The target was a dynein light chain from Eucestoda, the tapeworms. The site lay mainly on its helices and extended onto a neighbouring loop and strand.

Target sequence: MALATQSCNCIQQDEDPCANKPRFIRHDLNEKLESFFLEMVYRACNIYDDPVELCTALKQCLDKKFGPMWHVIVGQTFGGHFEHDPKSFAYIQFKGLSFLMFKFG

The starting binder was a 119-residue nanobody: EVQLVESGGGLVQAGGSLRLSCAASGFTISTSLMGWYRQAPGKQRVVVASIFGPFPPEYPDSVKGRFTISRDNAKNTVYLQMNSLKPEDTAVYYCAKRELTPSGYKYHWGQGTQVTVSS

Modelled complex:
């Protein structure tokens, strides 16, 4: 399935060559969880635009799925330094926002 | 191994209803993106409903309000309720598991079930 254009005018049904989809910048997740995190961010952004609402929705999804003590930061540009549990860190970009999610506590 | 088996297709008059079922095995539907797709003769396969996690289902405008996707996690089964059917809904309907990976989309398809809507 070869494709990609800036304008999306050659989109095939089963691909999105405009790359308007979430992408990992960094993570330590089990690879079996990659699609869950990407889809979660994609779906949340279909509903909410506001970073605070995005954080709330993502945290609720993560806490329900994986247990409590997930932390979520959403914004355009930020620095951060934190500890996290092994295999529980994801940093995703989508729609000009960065999504930092990790479990600690 | 991932397996998806669709059922419930058939012949129905315009304005009628059908309910499709998709029995899944080899994975858990509650943590997967599940969808219904259709392919009319000579056309590309297109999505008509999708469901993932706690988020609301998504539908294209052409079926919104008429089609409803749902799932029964205990039976590992996905459903498509199709109401107010039109002749243009005639197609083979496929259930699929979609994965959004760093390199693109990956699909696992069922064999399909025929839906024919007569005038």
């Amino acid at each position: 399935m070869a494709l990609a254009t800036q304008s999306c005018n050659c989109i095939q049904q089963d691909e999105d060559p405009c790359a308007n989809k979430p992408r990992f910048i960094r993570h330590d997740l089990n690879e079996k969880l990659e699609s869950f995190f990407l889809e979660m961010v994609y779906r949340a952004c279909n509903i909410y635009d506001d970073p605070v609402e995005l954080c709330t929705a993502l945290k609720q999804c993560l806490d329900k799925k994986f247990g409590p003590m997930w932390h979520v930061i959403v914004g355009q540009t930020f620095g951060g330094h934190f500890e996290h549990d092994p295999k529980s860190f994801a940093y995703i970009q989508f729609k000009g926002l960065s999504f930092l999610m990790f479990k600690f506590g | 191994e991932v397996q998806l088996v669709e059922s419930g297709g058939g012949l129905v008059q315009a304005g009628g209803s059908l309910r499709l079922s998709c029995a899944a095995s080899g994975f858990t539907i509650s943590t997967s993106l599940m969808g219904w797709y259709r392919q009319a003769p000579g056309k590309q396969r297109v999505v008509v409903a999708s469901i993932f996690g706690p988020f609301p289902p998504e539908y294209p405008d052409s079926v919104k309000g008429r089609f409803t996707i749902s799932r029964d996690n205990a039976k590992n089964t996905v459903y498509l309720q199709m109401n107010s059917l039109k002749p243009e809904d005639t197609a083979v309907y496929y259930c699929a598991k979609r994965e959004l990976t760093p390199s693109g989309y990956k699909y696992h398809w069922g064999q399909g079930t025929q839906v024919t809507v007569s005038s």

All structures and binding effects described here were computed, and none was measured. Numbering ran sequentially along each chain, not by an antibody scheme. Each candidate made one swap in the parent sequence, the best design up to that point, and was compared with it.

The first candidate carried F52N in CDR2, where the phenylalanine had no assignable contacts because the starting binder could not be placed reliably on the target. It was predicted to bind worse and was dropped. Its placement was also uncertain, so no contact explained the loss.

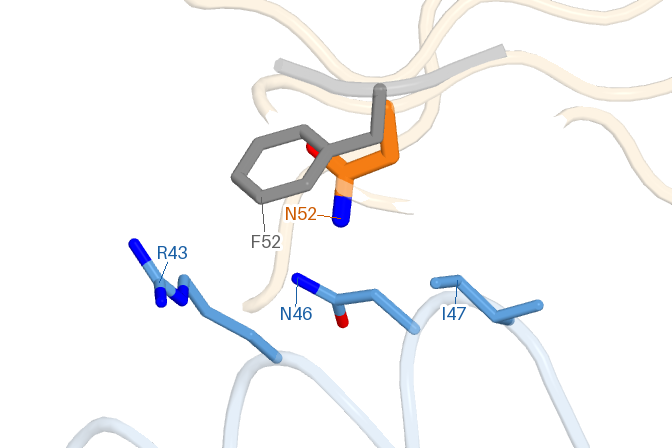
F52N is shown near target R43, N46 and I47, with the old binder laid onto the new pose and, as in all close-ups, the old side chain gray, the new one orange and target residues blue. These views use one predicted model apiece and draw its polar contacts as dashes; the text counts only contacts that most of the models share.

P102N replaced a CDR3 proline, likewise without known partners. Computed binding went up sharply, and this became the parent sequence. The binder now had a defined pose, with N102 lying against target R23 and F24 and hydrogen bonding to the F24 backbone. Asparagine can donate hydrogen bonds where proline cannot, which probably helped fasten the loop to this strand.

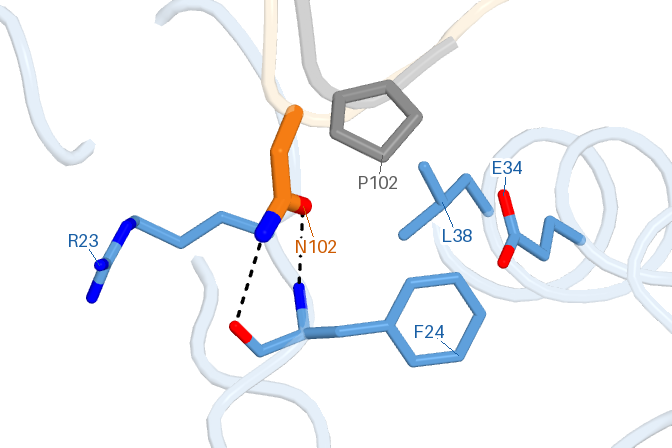
P102N is shown with target R23, F24, E34 and L38.

F52E put an acid in place of the ring, which now rested on target F36, E39, M40 and R43. The candidate was predicted to bind far worse and was discarded. It had no reliable pose, plausibly because a carboxylate suited neither the greasy F36 and M40 nor the negative E39.

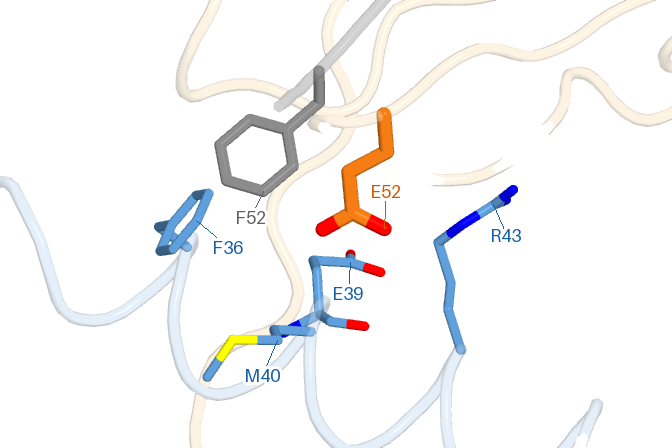
F52E is shown with target F36, E39, M40 and R43.

In CDR1, L33Y enlarged a leucine that touched target E39. Computed binding stayed about level, and leucine was kept. Tyrosine met the same residue, so its extra bulk apparently added nothing useful.

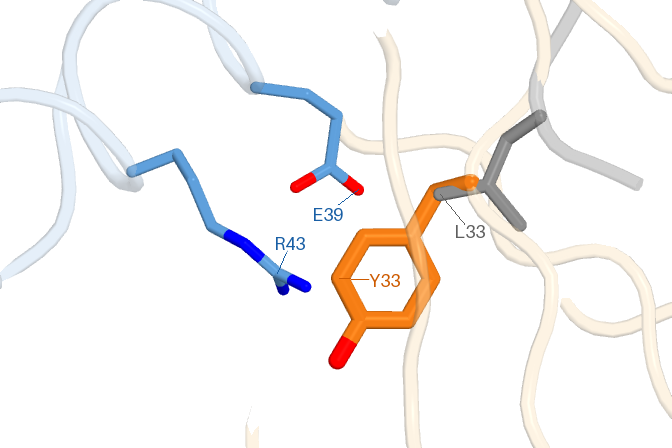
L33Y appears beside target E39 and R43.

F52Y added a hydroxyl to the ring covering target F36, E39, M40 and R43. The swap was expected to hurt badly and was not kept. The binder could no longer be placed with confidence, suggesting little tolerance for a polar tip on this ring.

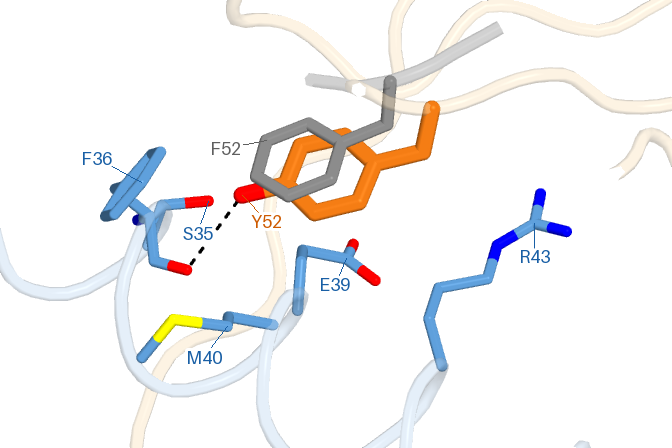
F52Y is drawn with target S35, F36, E39, M40 and R43.

G104L gave a side chain to a CDR3 glycine that only grazed target K21. Computed binding went down, so glycine stayed. Leucine reached target Q6 and S7, and the pose shifted. The loop may have needed glycine's small size or backbone freedom.

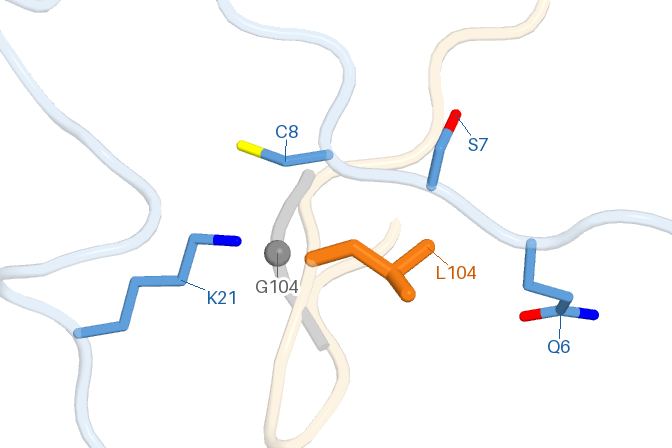
G104L is shown near target Q6, S7, C8 and K21, with the old binder laid onto the new pose.

N102D charged the residue that lay on target R23 and F24 and hydrogen bonded to the F24 backbone. This candidate was predicted to bind much worse and was set aside. Aspartate made only a backbone hydrogen bond to target K21, although binder T31 gained contacts with target F36 and K65, and binder L33 with target R43. Losing the amide's hydrogen bond donor probably released the strand.

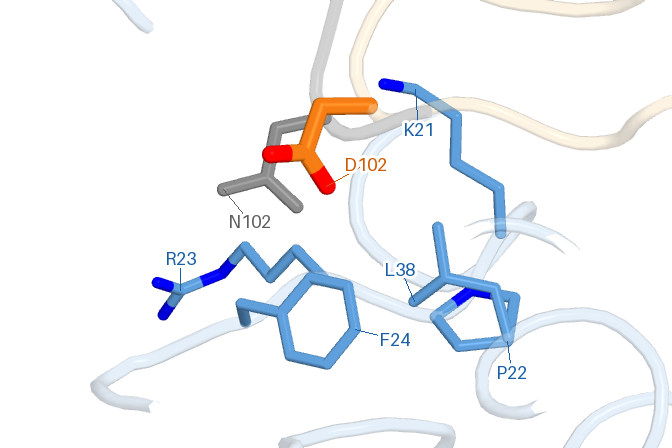
N102D is shown with target K21, P22, R23, F24 and L38.

Y105F removed the hydroxyl from a CDR3 tyrosine that brushed target N20 and K21. It was expected to help and entered the parent sequence. Phenylalanine settled against target K21 and Y42, and binder L100 also reached Y42. Without a hydroxyl to keep solvated, the ring could presumably sit closer to their nonpolar parts.

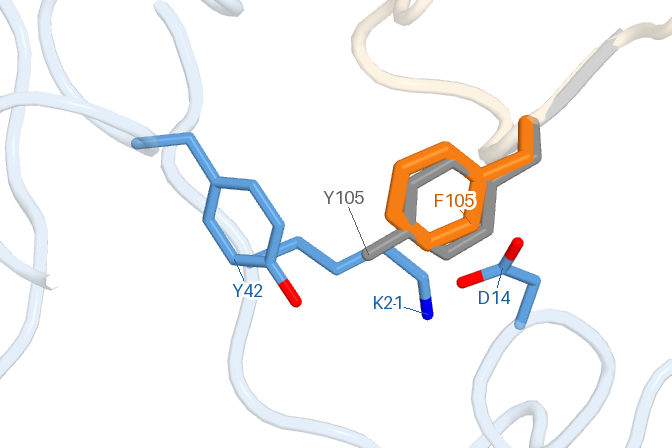
Y105F appears near target D14, K21 and Y42, with the old binder laid onto the new pose.

I51E changed a CDR2 isoleucine in marginal contact with target R43. Computed binding went down, and the swap was dropped. Glutamate formed no salt bridge with R43, while binder P56 lost its backbone hydrogen bond to that arginine. Isoleucine may have been supporting the shape of CDR2.

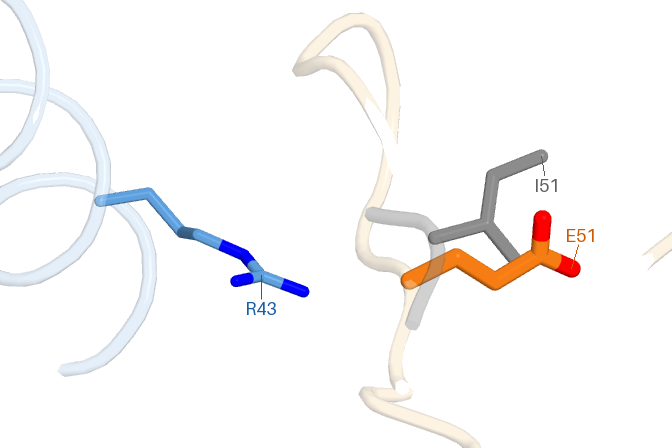
I51E is drawn beside target R43.

T31D replaced a CDR1 threonine that leaned on target K65. The candidate was predicted to bind better and became the parent sequence. Aspartate formed a salt bridge with the lysine, so the gain probably came from turning a simple contact into a charge pair.

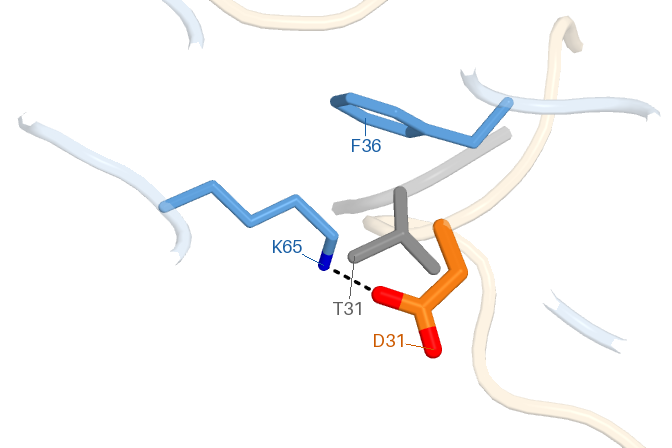
T31D is shown with target F36 and K65.

F105Y restored the hydroxyl to a ring that by then touched target A4, K21 and Y42. The swap was expected to hurt, and phenylalanine remained. Tyrosine merely skimmed K21, and new contacts from binder P56 to target I47 and binder E58 to target N46 did not compensate. This again suggested that the patch preferred a nonpolar ring.

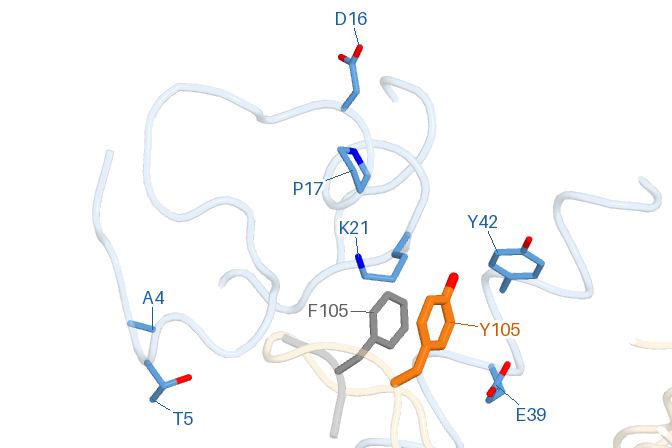
F105Y appears among target residues including A4, K21, E39 and Y42.

N102Q lengthened by one carbon the side chain held against target R23 and F24. Computed binding went down, leaving the parent sequence unchanged. Glutamine found no lasting contact, which implied that the amide's reach mattered along with its chemistry.

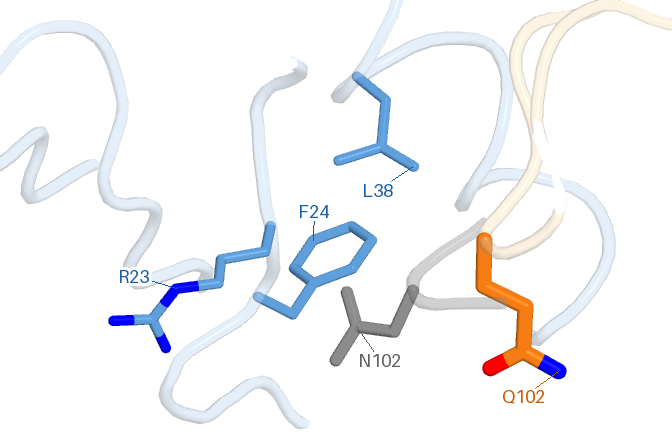
N102Q is shown with target R23, F24 and L38.

R98N removed a CDR3 arginine that formed salt bridges with target E15 and E39. The candidate was predicted to bind far worse and was discarded. Asparagine scarcely reached E39, the pose moved, and binder E58 lost its hydrogen bond to target N46. Binder L33 and L100 gained backbone hydrogen bonds to E39, but these apparently could not replace a long, positive side chain.

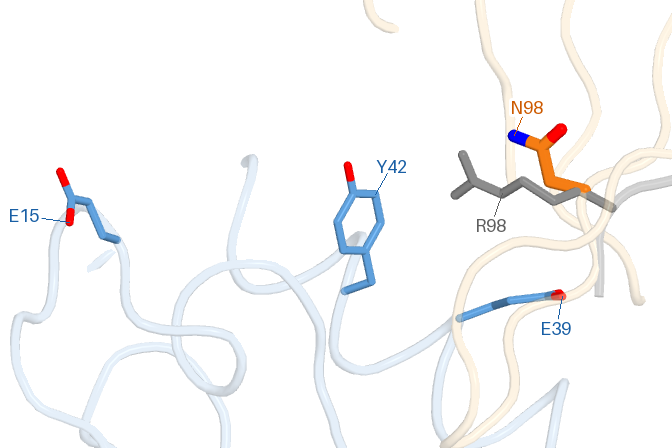
R98N is drawn with target E15, E39 and Y42.

F55M exchanged a CDR2 ring nestled among target M40, R43, A44, I47 and C61. It was expected to hurt and was not carried forward. Methionine kept all of these but C61, while binder N102 lost its hold on target R23 and F24. Binder E58 gained a contact with target I47, and binder L100 a backbone hydrogen bond to target E39. The rigid ring probably filled this patch better and steadied the whole binder.

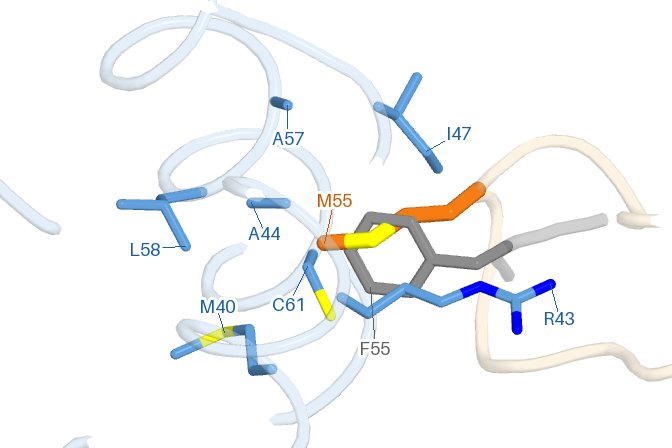
F55M appears among target residues including M40, R43, A44, I47 and C61.

Y107K replaced a CDR3 tyrosine that lay against target I11 and E15 and hydrogen bonded to the latter. Computed binding went down steeply, so tyrosine stayed. Lysine made a salt bridge with E15 and binder P56 reached target I47, but the I11 contact disappeared. The charge pair seemed a poor substitute for aromatic packing.

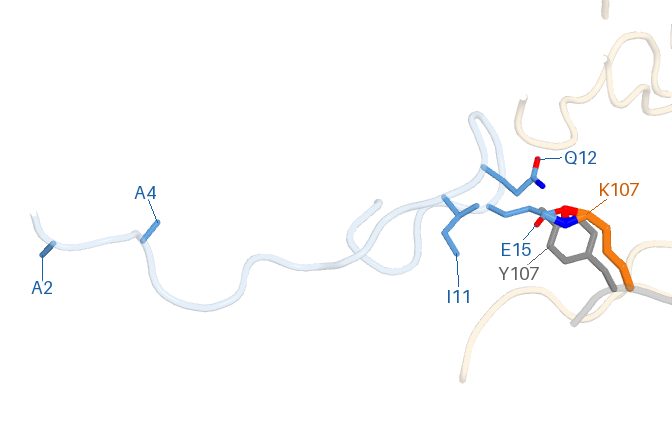
Y107K is shown with target A2, A4, I11, Q12 and E15.

F52Y was tried again in the updated parent sequence, with the ring still on target F36, E39, M40 and R43. It was predicted to bind far worse and was dropped. This time tyrosine kept those neighbours and hydrogen bonded to the F36 backbone, but the pose shifted and binder N102 lost its packing against target R23 and F24. Accommodating the hydroxyl seemingly disturbed the fit elsewhere.

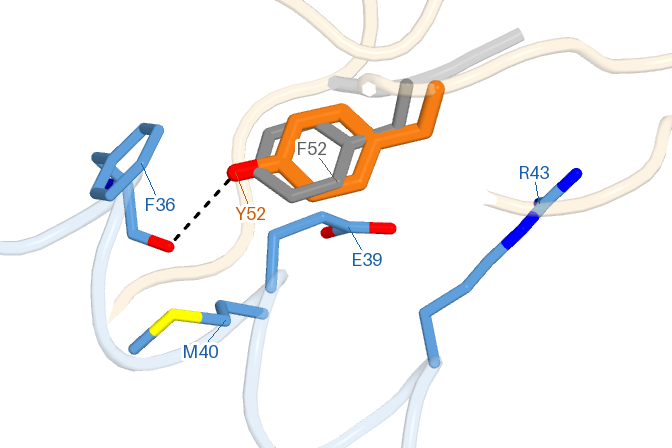
F52Y is drawn with target F36, E39, M40 and R43.

N102D was also revisited, with asparagine still touching target R23 and bonded to the F24 backbone. Computed binding went down, and asparagine was retained. Aspartate made only glancing contact with target R23, F24 and L38, though binder P56 picked up target I47. The missing donor was again the likely cause.

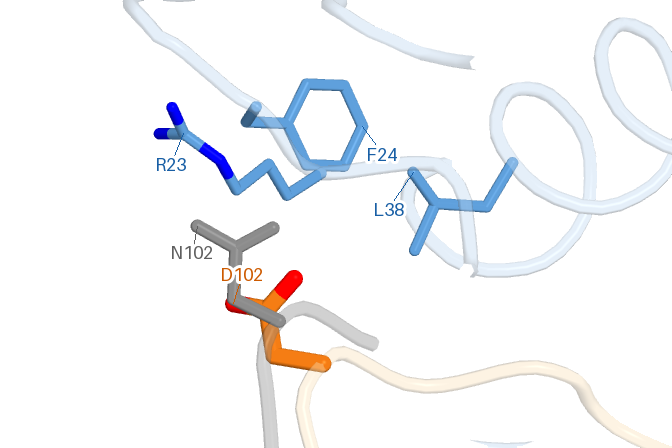
N102D appears with target R23, F24 and L38.

E58K reversed the charge of a CDR2 glutamate that had a salt bridge to target R43 and a hydrogen bond to target N46. The candidate was predicted to bind about as well, and glutamate stayed. Lysine lay against both residues and paired with target E15, so one salt bridge may have offset the loss of the other.

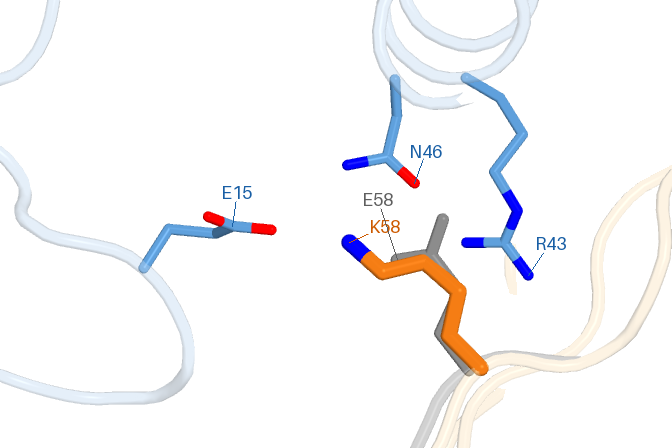
E58K is shown with target E15, R43 and N46.

S32Y enlarged a CDR1 serine that had no consistent target contact. The swap was expected to help and was kept. Tyrosine rested on target S35, and binder S30 gained hydrogen bonding to target K65, including through its backbone. The ring probably added contact surface while settling CDR1 against the helices.

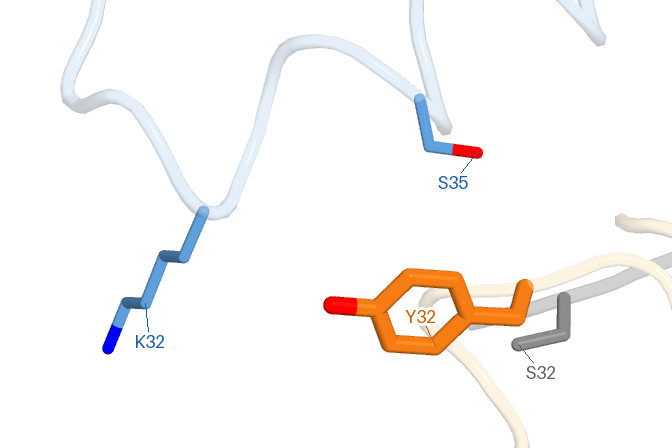
S32Y is drawn with target K32 and S35.

That candidate was the best overall. It carried T31D, S32Y, P102N and Y105F, had a confidently modelled interface and was predicted to bind far better than the starting nanobody.

Final sequence: EVQLVESGGGLVQAGGSLRLSCAASGFTISDYLMGWYRQAPGKQRVVVASIFGPFPPEYPDSVKGRFTISRDNAKNTVYLQMNSLKPEDTAVYYCAKRELTNSGFKYHWGQGTQVTVSS

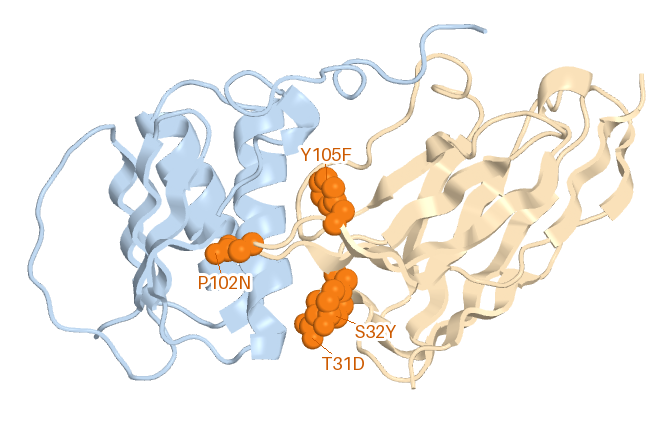
The final complex is shown with the target pale blue, the binder pale orange and the side chains that differ from the start as orange spheres.

Overall, the predictions favored phenylalanines at binder positions 52 and 55, covering the helical surface around target F36, M40, A44, I47 and C61. In CDR3 they favored asparagine at 102, a short hydrogen bond donor for the strand at target R23 and F24, with nonpolar binder residues L100 and F105 against target Y42. Complementary charges flanked this packing, with binder D31 facing target K65 and binder R98 facing target E39. Tyrosine was preferred at binder positions 32 and 107, although Y107 was not among the final contacts, and positions 33 and 58 each tolerated the one alternative tried.

The predictions disfavored polar groups at binder position 52, even a single hydroxyl, as well as a hydroxyl at 105, an acid or longer amide at 102, and a short neutral residue at 98. They also went against methionine at 55, glutamate at 51, leucine at 104 and lysine at 107. A new hydrogen bond or salt bridge was not expected to help when it came at the cost of established packing.